# Nanobody substitutions against a DUF357 domain-containing protein

The target is a DUF357 domain-containing protein from a Candidatus Aenigmatarchaeota archaeon.

Target sequence: MESELRKETEKWLGKIREEIREIEVLDKERDGMIENIRAYVKDCEYFLKGNDLIRAFESVIWAWSWIEILKELKIIRG

Starting nanobody (both chains are numbered sequentially): EVQLVESGGGLVRAGGSLRLSCAASLRGFSPRNYVIGWFRQDPGKEREFVAAIFMYPDSTSYPDSVKGRFTISKDNARNAVYLQMNNLKPEDTAVYYCAVLEPVPGSPRPSRYWGQGTQVTVSS

A model of the two together, with the target as the first chain:
């Protein structure tokens, strides 16, 4: 249902905004990678405004997956 | 389809050097959307991160335990990634794995693709 996808997308958007605020960058030379994550979060916000819920959801989940990759590579801690 | 094949492992004395190679077939992958790395594993332990190279931005990352001794590099023409290991120590003895980490559309958990591994043994 459209309502459920919007709620789920907004939940993840809230989660990732909090996660980004809590991130400790362990490799300072890699700050640019965090900016890529911020760009994906902005893509989510853009698609939400346009009522493109599928792309909004994919954008925020994509951003989260990159956070998980950066943690595994010890670039960030959170 | 992902195929990763490591080579270059072997037996070497402490203080020596080895160069590992990873032949990577990454058909269908966008260069901006994955990272290639090296991990190693002692028997009975979890795999340990050793080195990563990002395609975008073009950069590398290492944990403190190997920084200054190990260098990851790539050769895009050969679809290969290398790990140059210098000043090897017995503690570097492990099976070394090449890996690709990639976000998966619709999933908060990235995919991890592993090669079969190559043994590195550093004797005293």

Every structure and every effect on binding described here is predicted by computer rather than measured.

## The CDR2 surface at target Leu73

The first mutant carries A52I. Ala52, in the nanobody's CDR2, rests its methyl group against the target's Leu73. The substitution is predicted to impair binding, so the starting design remains the baseline, the best design so far. The mutant has no reliably modelled complex, which leaves the cause open. A reasonable guess is that the space beside Leu73 fits a methyl group but not a larger, branched side chain.

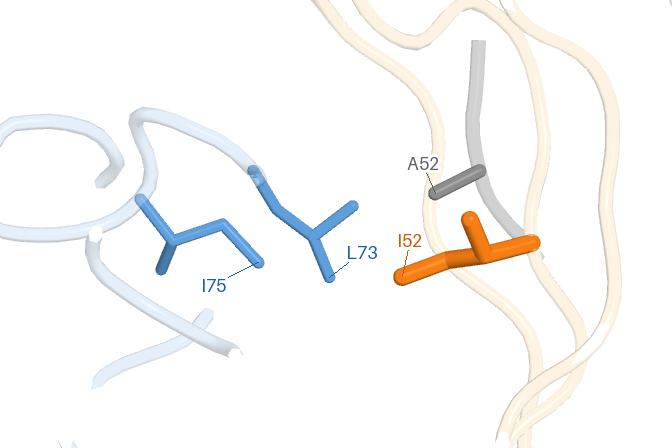
A52I beside target Leu73 and Ile75, with the old side chain in gray, the new one in orange and the target's residues in blue. Each close-up shows one of several predicted models, with close polar atoms joined by dashes; the description keeps to bonds found in a majority of the models.

## CDR3 and the target's tryptophan-rich helix

P105Y replaces a CDR3 proline that lies against the target's Trp62. It is predicted to be tolerated, with no real gain, and is not kept. The tyrosine still meets Trp62 and also reaches target Glu58. Elsewhere, binder Val35 picks up target Trp66 and binder Leu101 picks up target Leu73, while binder Ser59 loses a hydrogen bond to target Arg30. These changes may cancel out, or each may be worth little.

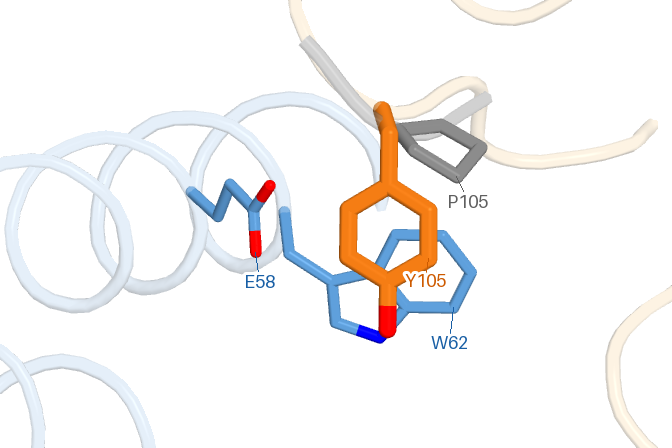
P105Y with target Glu58 and Trp62.

Next door, G106N puts a polar side chain on a CDR3 glycine that only grazes the target's Phe57 and Ile61. The calculation is indifferent to it, and the baseline keeps glycine. Asparagine brushes the same residues, along with target Glu58, without settling against any. There seems to be room for a side chain here, but a small amide makes little use of it.

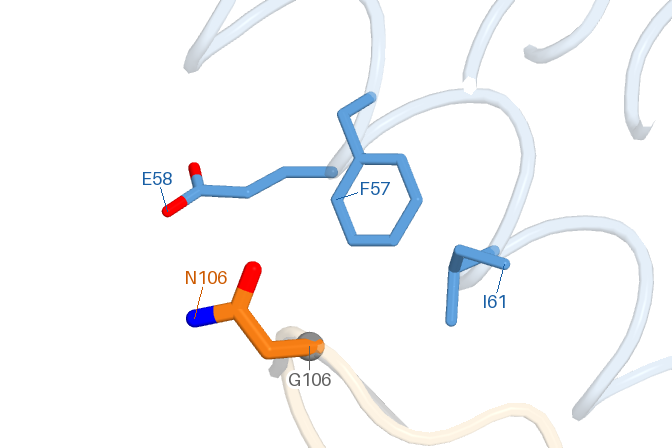
G106N with target Phe57, Glu58 and Ile61.

P108G removes the ring of a CDR3 proline that sits against the target's Trp12, Ile61 and Trp64. This mutant is disfavored by the calculation and is set aside. Its placement on the target is too uncertain to read contacts from. Proline offers a compact nonpolar surface that suits tryptophan rings, and it also restrains the backbone, so glycine probably costs both packing and loop shape.

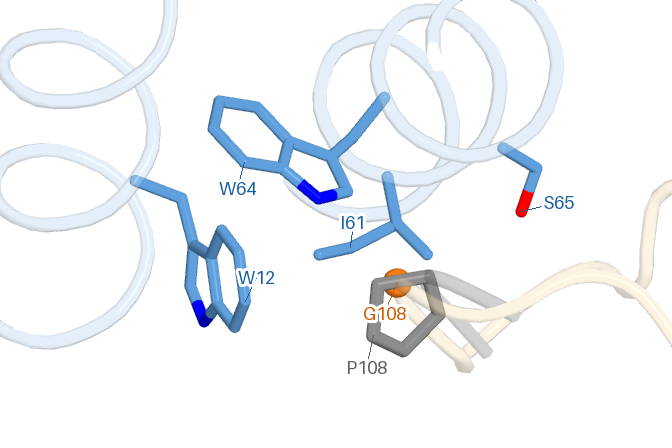
P108G with target Trp12, Ile61, Trp64 and Ser65.

P103V changes another CDR3 proline, one that contacts the target's Trp62, Trp66 and Ile69. The substitution is predicted to improve binding greatly, and the mutant becomes the baseline. Val103 holds on to Trp62 and Trp66 and trades Ile69 for target Ser65, while binder Leu101 gains contact with target Leu73. Valine is still small and nonpolar, but it lacks proline's backbone constraint, which may let the loop sit more comfortably on the helix. The benefit looks like a better fit more than a larger interface.

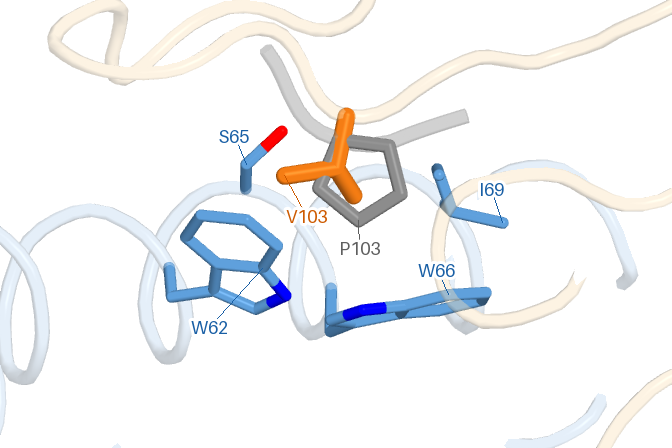
P103V with target Trp62, Ser65, Trp66 and Ile69.

## Around target Asp27 and Glu72

In CDR2, S61G removes a side chain that hydrogen-bonds to the target's Asp27 and lies against its Arg30 and Ile75. The calculation strongly disfavors this, so Ser61 stays. Glycine makes no lasting contact with the target. The likely loss is the hydroxyl, a good hydrogen-bond donor for a carboxylate, although a looser backbone could add to the cost.

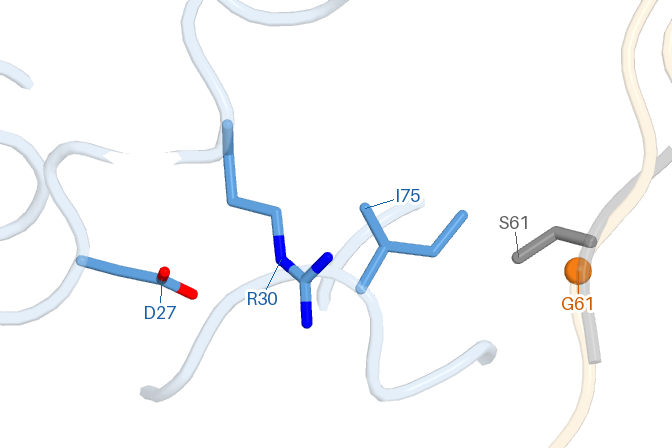
S61G with target Asp27, Arg30 and Ile75.

R112D reverses the charge of a CDR3 arginine that runs alongside the target's Glu72 and forms a salt bridge with it. The change is predicted to be severely damaging and is dropped. No dependable binding mode emerges, but the chemistry suggests a reason: aspartate gives up the salt bridge and would put a negative charge near a negatively charged glutamate.

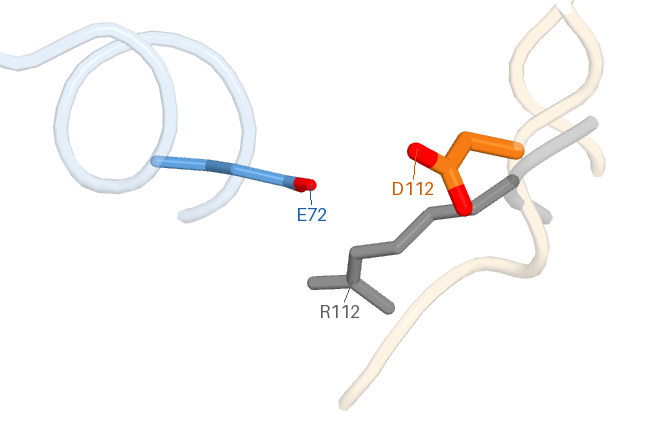
R112D with target Glu72.

The next mutant combines L101G and P108T, both in CDR3. In the baseline, Leu101 contacts the target's Ile69, Glu72 and Leu73, and Pro108 contacts its Trp12, Ile61 and Trp64. Together the substitutions are predicted to impair binding greatly, and neither is carried forward. The complex cannot be modelled with confidence. Glycine removes a nonpolar side chain at one site, while threonine brings a hydroxyl and a freer backbone to the other, so either or both could be responsible.

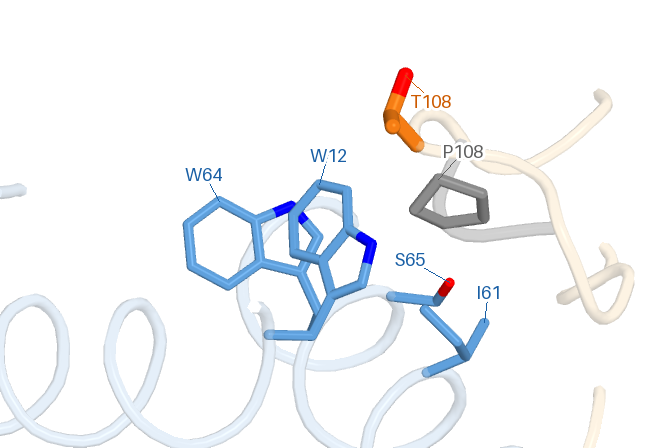
P108T, from the mutant that also carries L101G, with target Trp12, Ile61, Trp64 and Ser65.

L101W, made alone, puts a large aromatic ring where that leucine meets target Ile69, Glu72 and Leu73. Tryptophan is predicted to be tolerated but no better, leaving the baseline unchanged. It keeps those partners and adds a hydrogen bond to Glu72. However, binder Asn33 and Pro105 both lose target Trp62, and framework Phe39 loses Glu72. The position appears to accept bulk, though making room for an indole may cost as much as the hydrogen bond returns.

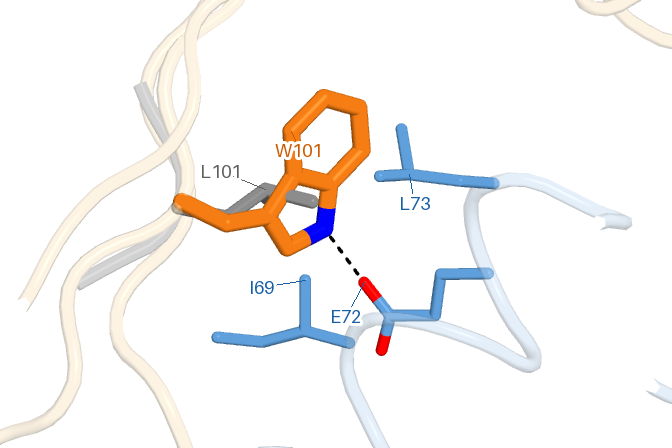
L101W with target Ile69, Glu72 and Leu73.

## The surface around target Arg30, Met33 and Leu73

S59G trims a CDR2 serine that, in the current baseline, only skims the target's Arg30 and Met33. The substitution is favored by the calculation and joins P103V in the baseline. Gly59 itself hardly touches Arg30, but binder Phe54 now rests against that arginine, while binder Pro108 loses target Trp64. The gain is probably indirect, with glycine letting CDR2 settle so that the phenyl ring reaches Arg30.

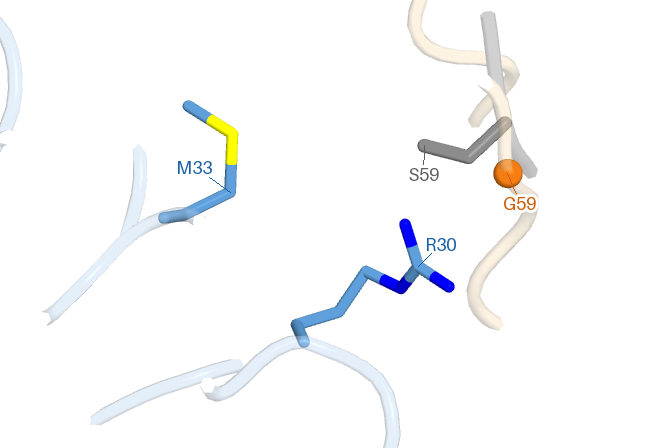
S59G with target Arg30 and Met33.

S61D puts a carboxylate in place of the CDR2 hydroxyl that hydrogen-bonds to target Asp27, beside target Arg30 and Ile75. It is predicted to be highly damaging, and serine is retained. The mutant yields no trustworthy complex. Aspartate might seem a match for Arg30, but it would also face Asp27, which it repels and cannot normally donate a hydrogen bond to. Taken with S61G, this suggests that the site needs a small, neutral donor.

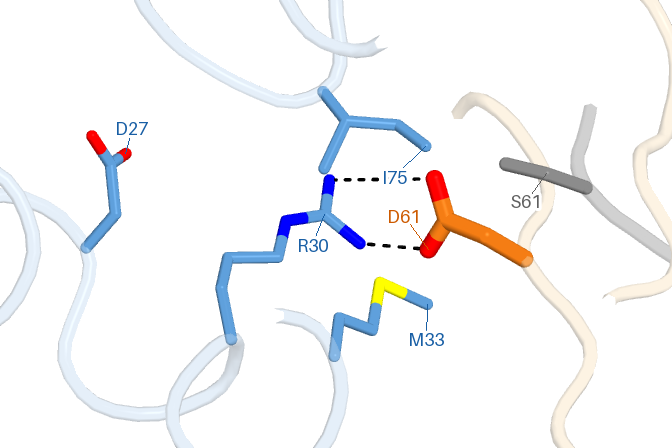
S61D with target Asp27, Arg30, Met33 and Ile75.

P57M and P108I come together in the next mutant. Pro57, in CDR2, touches the target's Met33, while Pro108, in CDR3, now touches its Trp12 and Ile61. The pair is strongly disfavored by the calculation, and both prolines stay. The contacts do not explain this well: Met57 still meets Met33, and Ile108 keeps its partners and regains target Trp64, although binder Phe54 does lose target Arg30. The prolines may be holding their loops in shape, but the penalty cannot be assigned to either substitution alone.

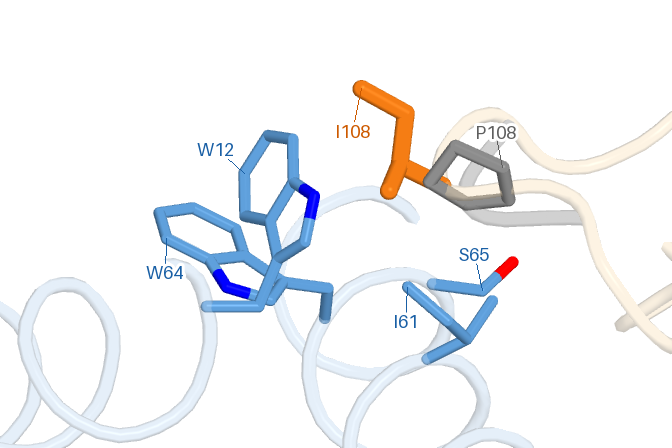
P108I, from the mutant that also carries P57M, with target Trp12, Ile61, Trp64 and Ser65.

In CDR1, V35G removes a side chain that leans on the target's Leu73. This is predicted to impair binding severely, so the baseline keeps Val35. There is no reliable model of the bound mutant. Val35 surrounds Leu73 together with binder Phe39, Phe49, Ala52, Phe54 and Leu101, and glycine would plausibly leave a gap in that nonpolar pocket. It could also weaken the nanobody's own strand.

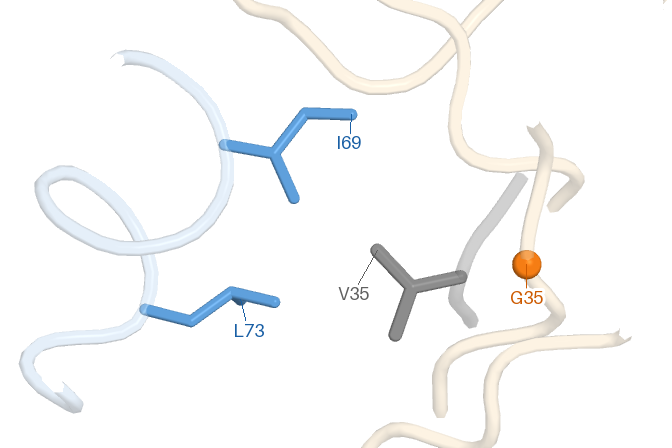
V35G with target Ile69 and Leu73.

P57I, on its own, swaps the CDR2 proline on target Met33 for a branched nonpolar residue. The calculation disfavors it by a wide margin, and it is discarded. The nanobody moves to a different position on the target, where Ile57 has no consistent partner. Binder Phe54 loses Met33, and binder Asn33 loses target Trp62. Being nonpolar is apparently not enough at position 57, where the ring's shape or backbone restraint probably matters.

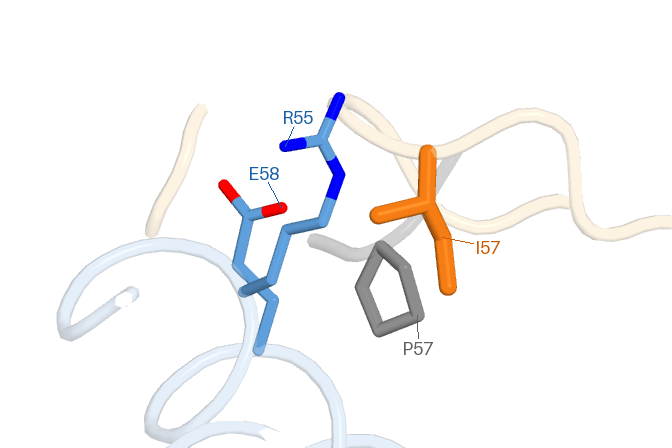
P57I with target Arg55 and Glu58, the old binder laid onto the new pose.

## CDR3 along target Ile54 to Leu73

L101F and G106Y introduce aromatic rings at two CDR3 positions. Leu101 lies against target Ile69, Glu72 and Leu73, whereas Gly106 scarcely reaches target Phe57 and Ile61. The combination is predicted to be advantageous, and both substitutions enter the baseline.

Phe101 keeps Ile69 and Glu72 but lets go of Leu73, and Tyr106 spreads over target Ile54, Phe57 and Glu58. Binder Pro108 regains target Trp64, while framework Phe39 loses target Glu72. The tyrosine is a tempting explanation, since it covers surface that neither glycine nor asparagine engages. Neither substitution is tested alone, however, so the credit belongs to the pair.

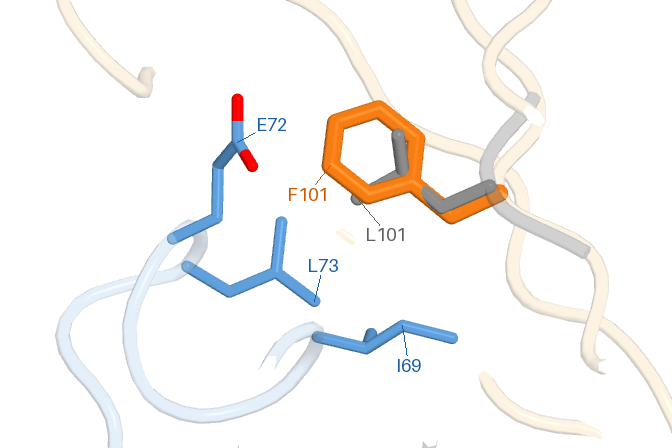
L101F, from the mutant that also carries G106Y, with target Ile69, Glu72 and Leu73.

V104T exchanges a methyl for a hydroxyl on a CDR3 valine that makes only glancing contact with target Trp62. The substitution is predicted to impair binding and is not adopted. Thr104 touches Trp62 just as lightly, but binder Tyr106 gains a hydrogen bond to target Glu58 and loses its packing against target Ile54. That may be a poor trade, because a surface hydrogen bond competes with water. A residue with little direct contact can seemingly still influence how its neighbors sit.

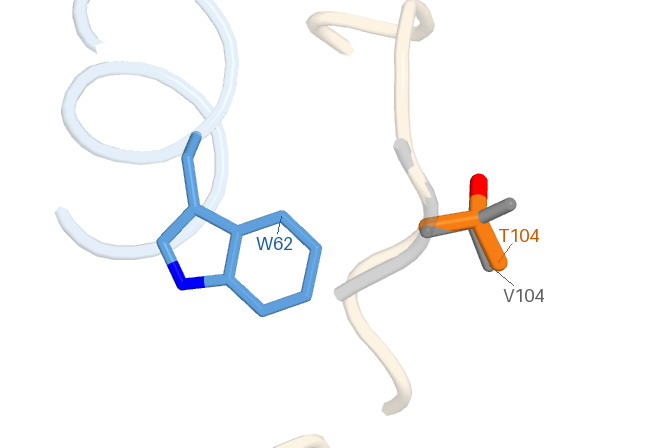
V104T with target Trp62.

## The CDR2 turn at target Gly32 and Met33

P57R places a long, positively charged side chain where the CDR2 proline now rests on the target's Gly32 and Met33. It is predicted to be very damaging, and the baseline stands. The calculation finds no convincing bound arrangement. A glycine in the target's helix allows a close approach, which probably suits a compact ring far better than arginine. As with isoleucine here, losing proline may also reshape the turn.

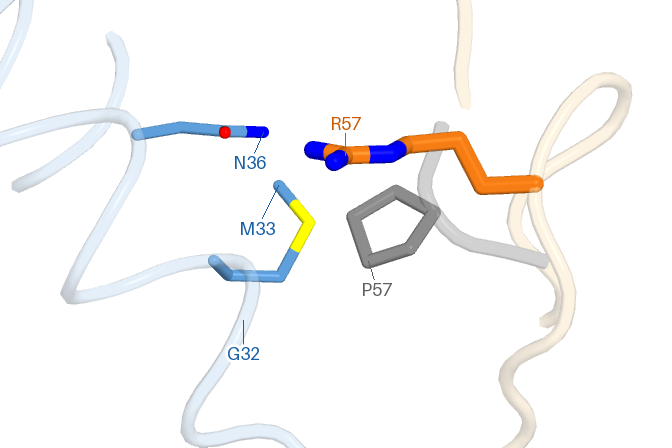
P57R with target Gly32, Met33 and Asn36, the mutant laid onto the earlier design's pose.

## The whole interface

The best design carries S59G, L101F, P103V and G106Y. It is strongly favored by the calculation over the starting nanobody, and its interface is predicted with confidence.

Final nanobody: EVQLVESGGGLVRAGGSLRLSCAASLRGFSPRNYVIGWFRQDPGKEREFVAAIFMYPDGTSYPDSVKGRFTISKDNARNAVYLQMNNLKPEDTAVYYCAVFEVVPYSPRPSRYWGQGTQVTVSS

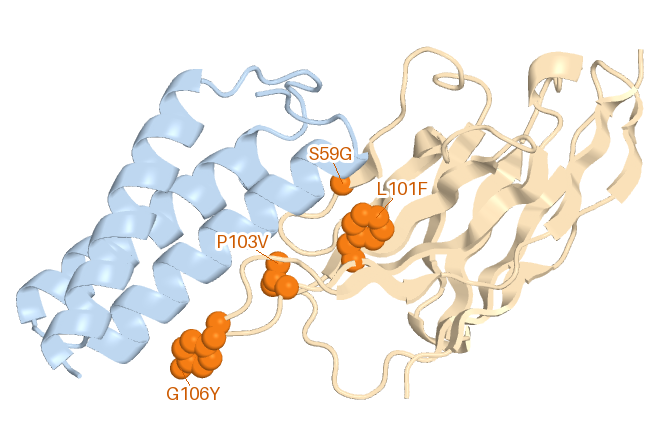
The whole final complex, with the target in pale blue, the binder in pale orange and the side chains that differ from the start as orange spheres.

The predictions favor a binder that encloses the target's Leu73 in a close-fitting nonpolar pocket, here made of Val35, Phe39, Phe49, Ala52 and Phe54. Size seems to matter in both directions, since glycine at 35 and isoleucine at 52 are each disfavored.

Along the target's tryptophan-rich helix, they favor compact nonpolar residues in CDR3: valine at 103, which gives the largest predicted gain, valine over threonine at 104, and proline at 108. Phe101 and Tyr106 are favored as a pair. Tryptophan at 101, tyrosine at 105 and asparagine at 106 are merely tolerated, so an added contact does not by itself mean better predicted binding.

In CDR2, they favor proline at 57 against target Gly32 and Met33, and glycine over serine at 59. The polar partners to preserve are binder Ser61, a neutral donor for target Asp27, and binder Arg112, a positive charge for target Glu72. The predictions argue against placing an acidic side chain opposite either carboxylate, removing the Ser61 hydroxyl, or replacing the binder's Pro57 or Pro108.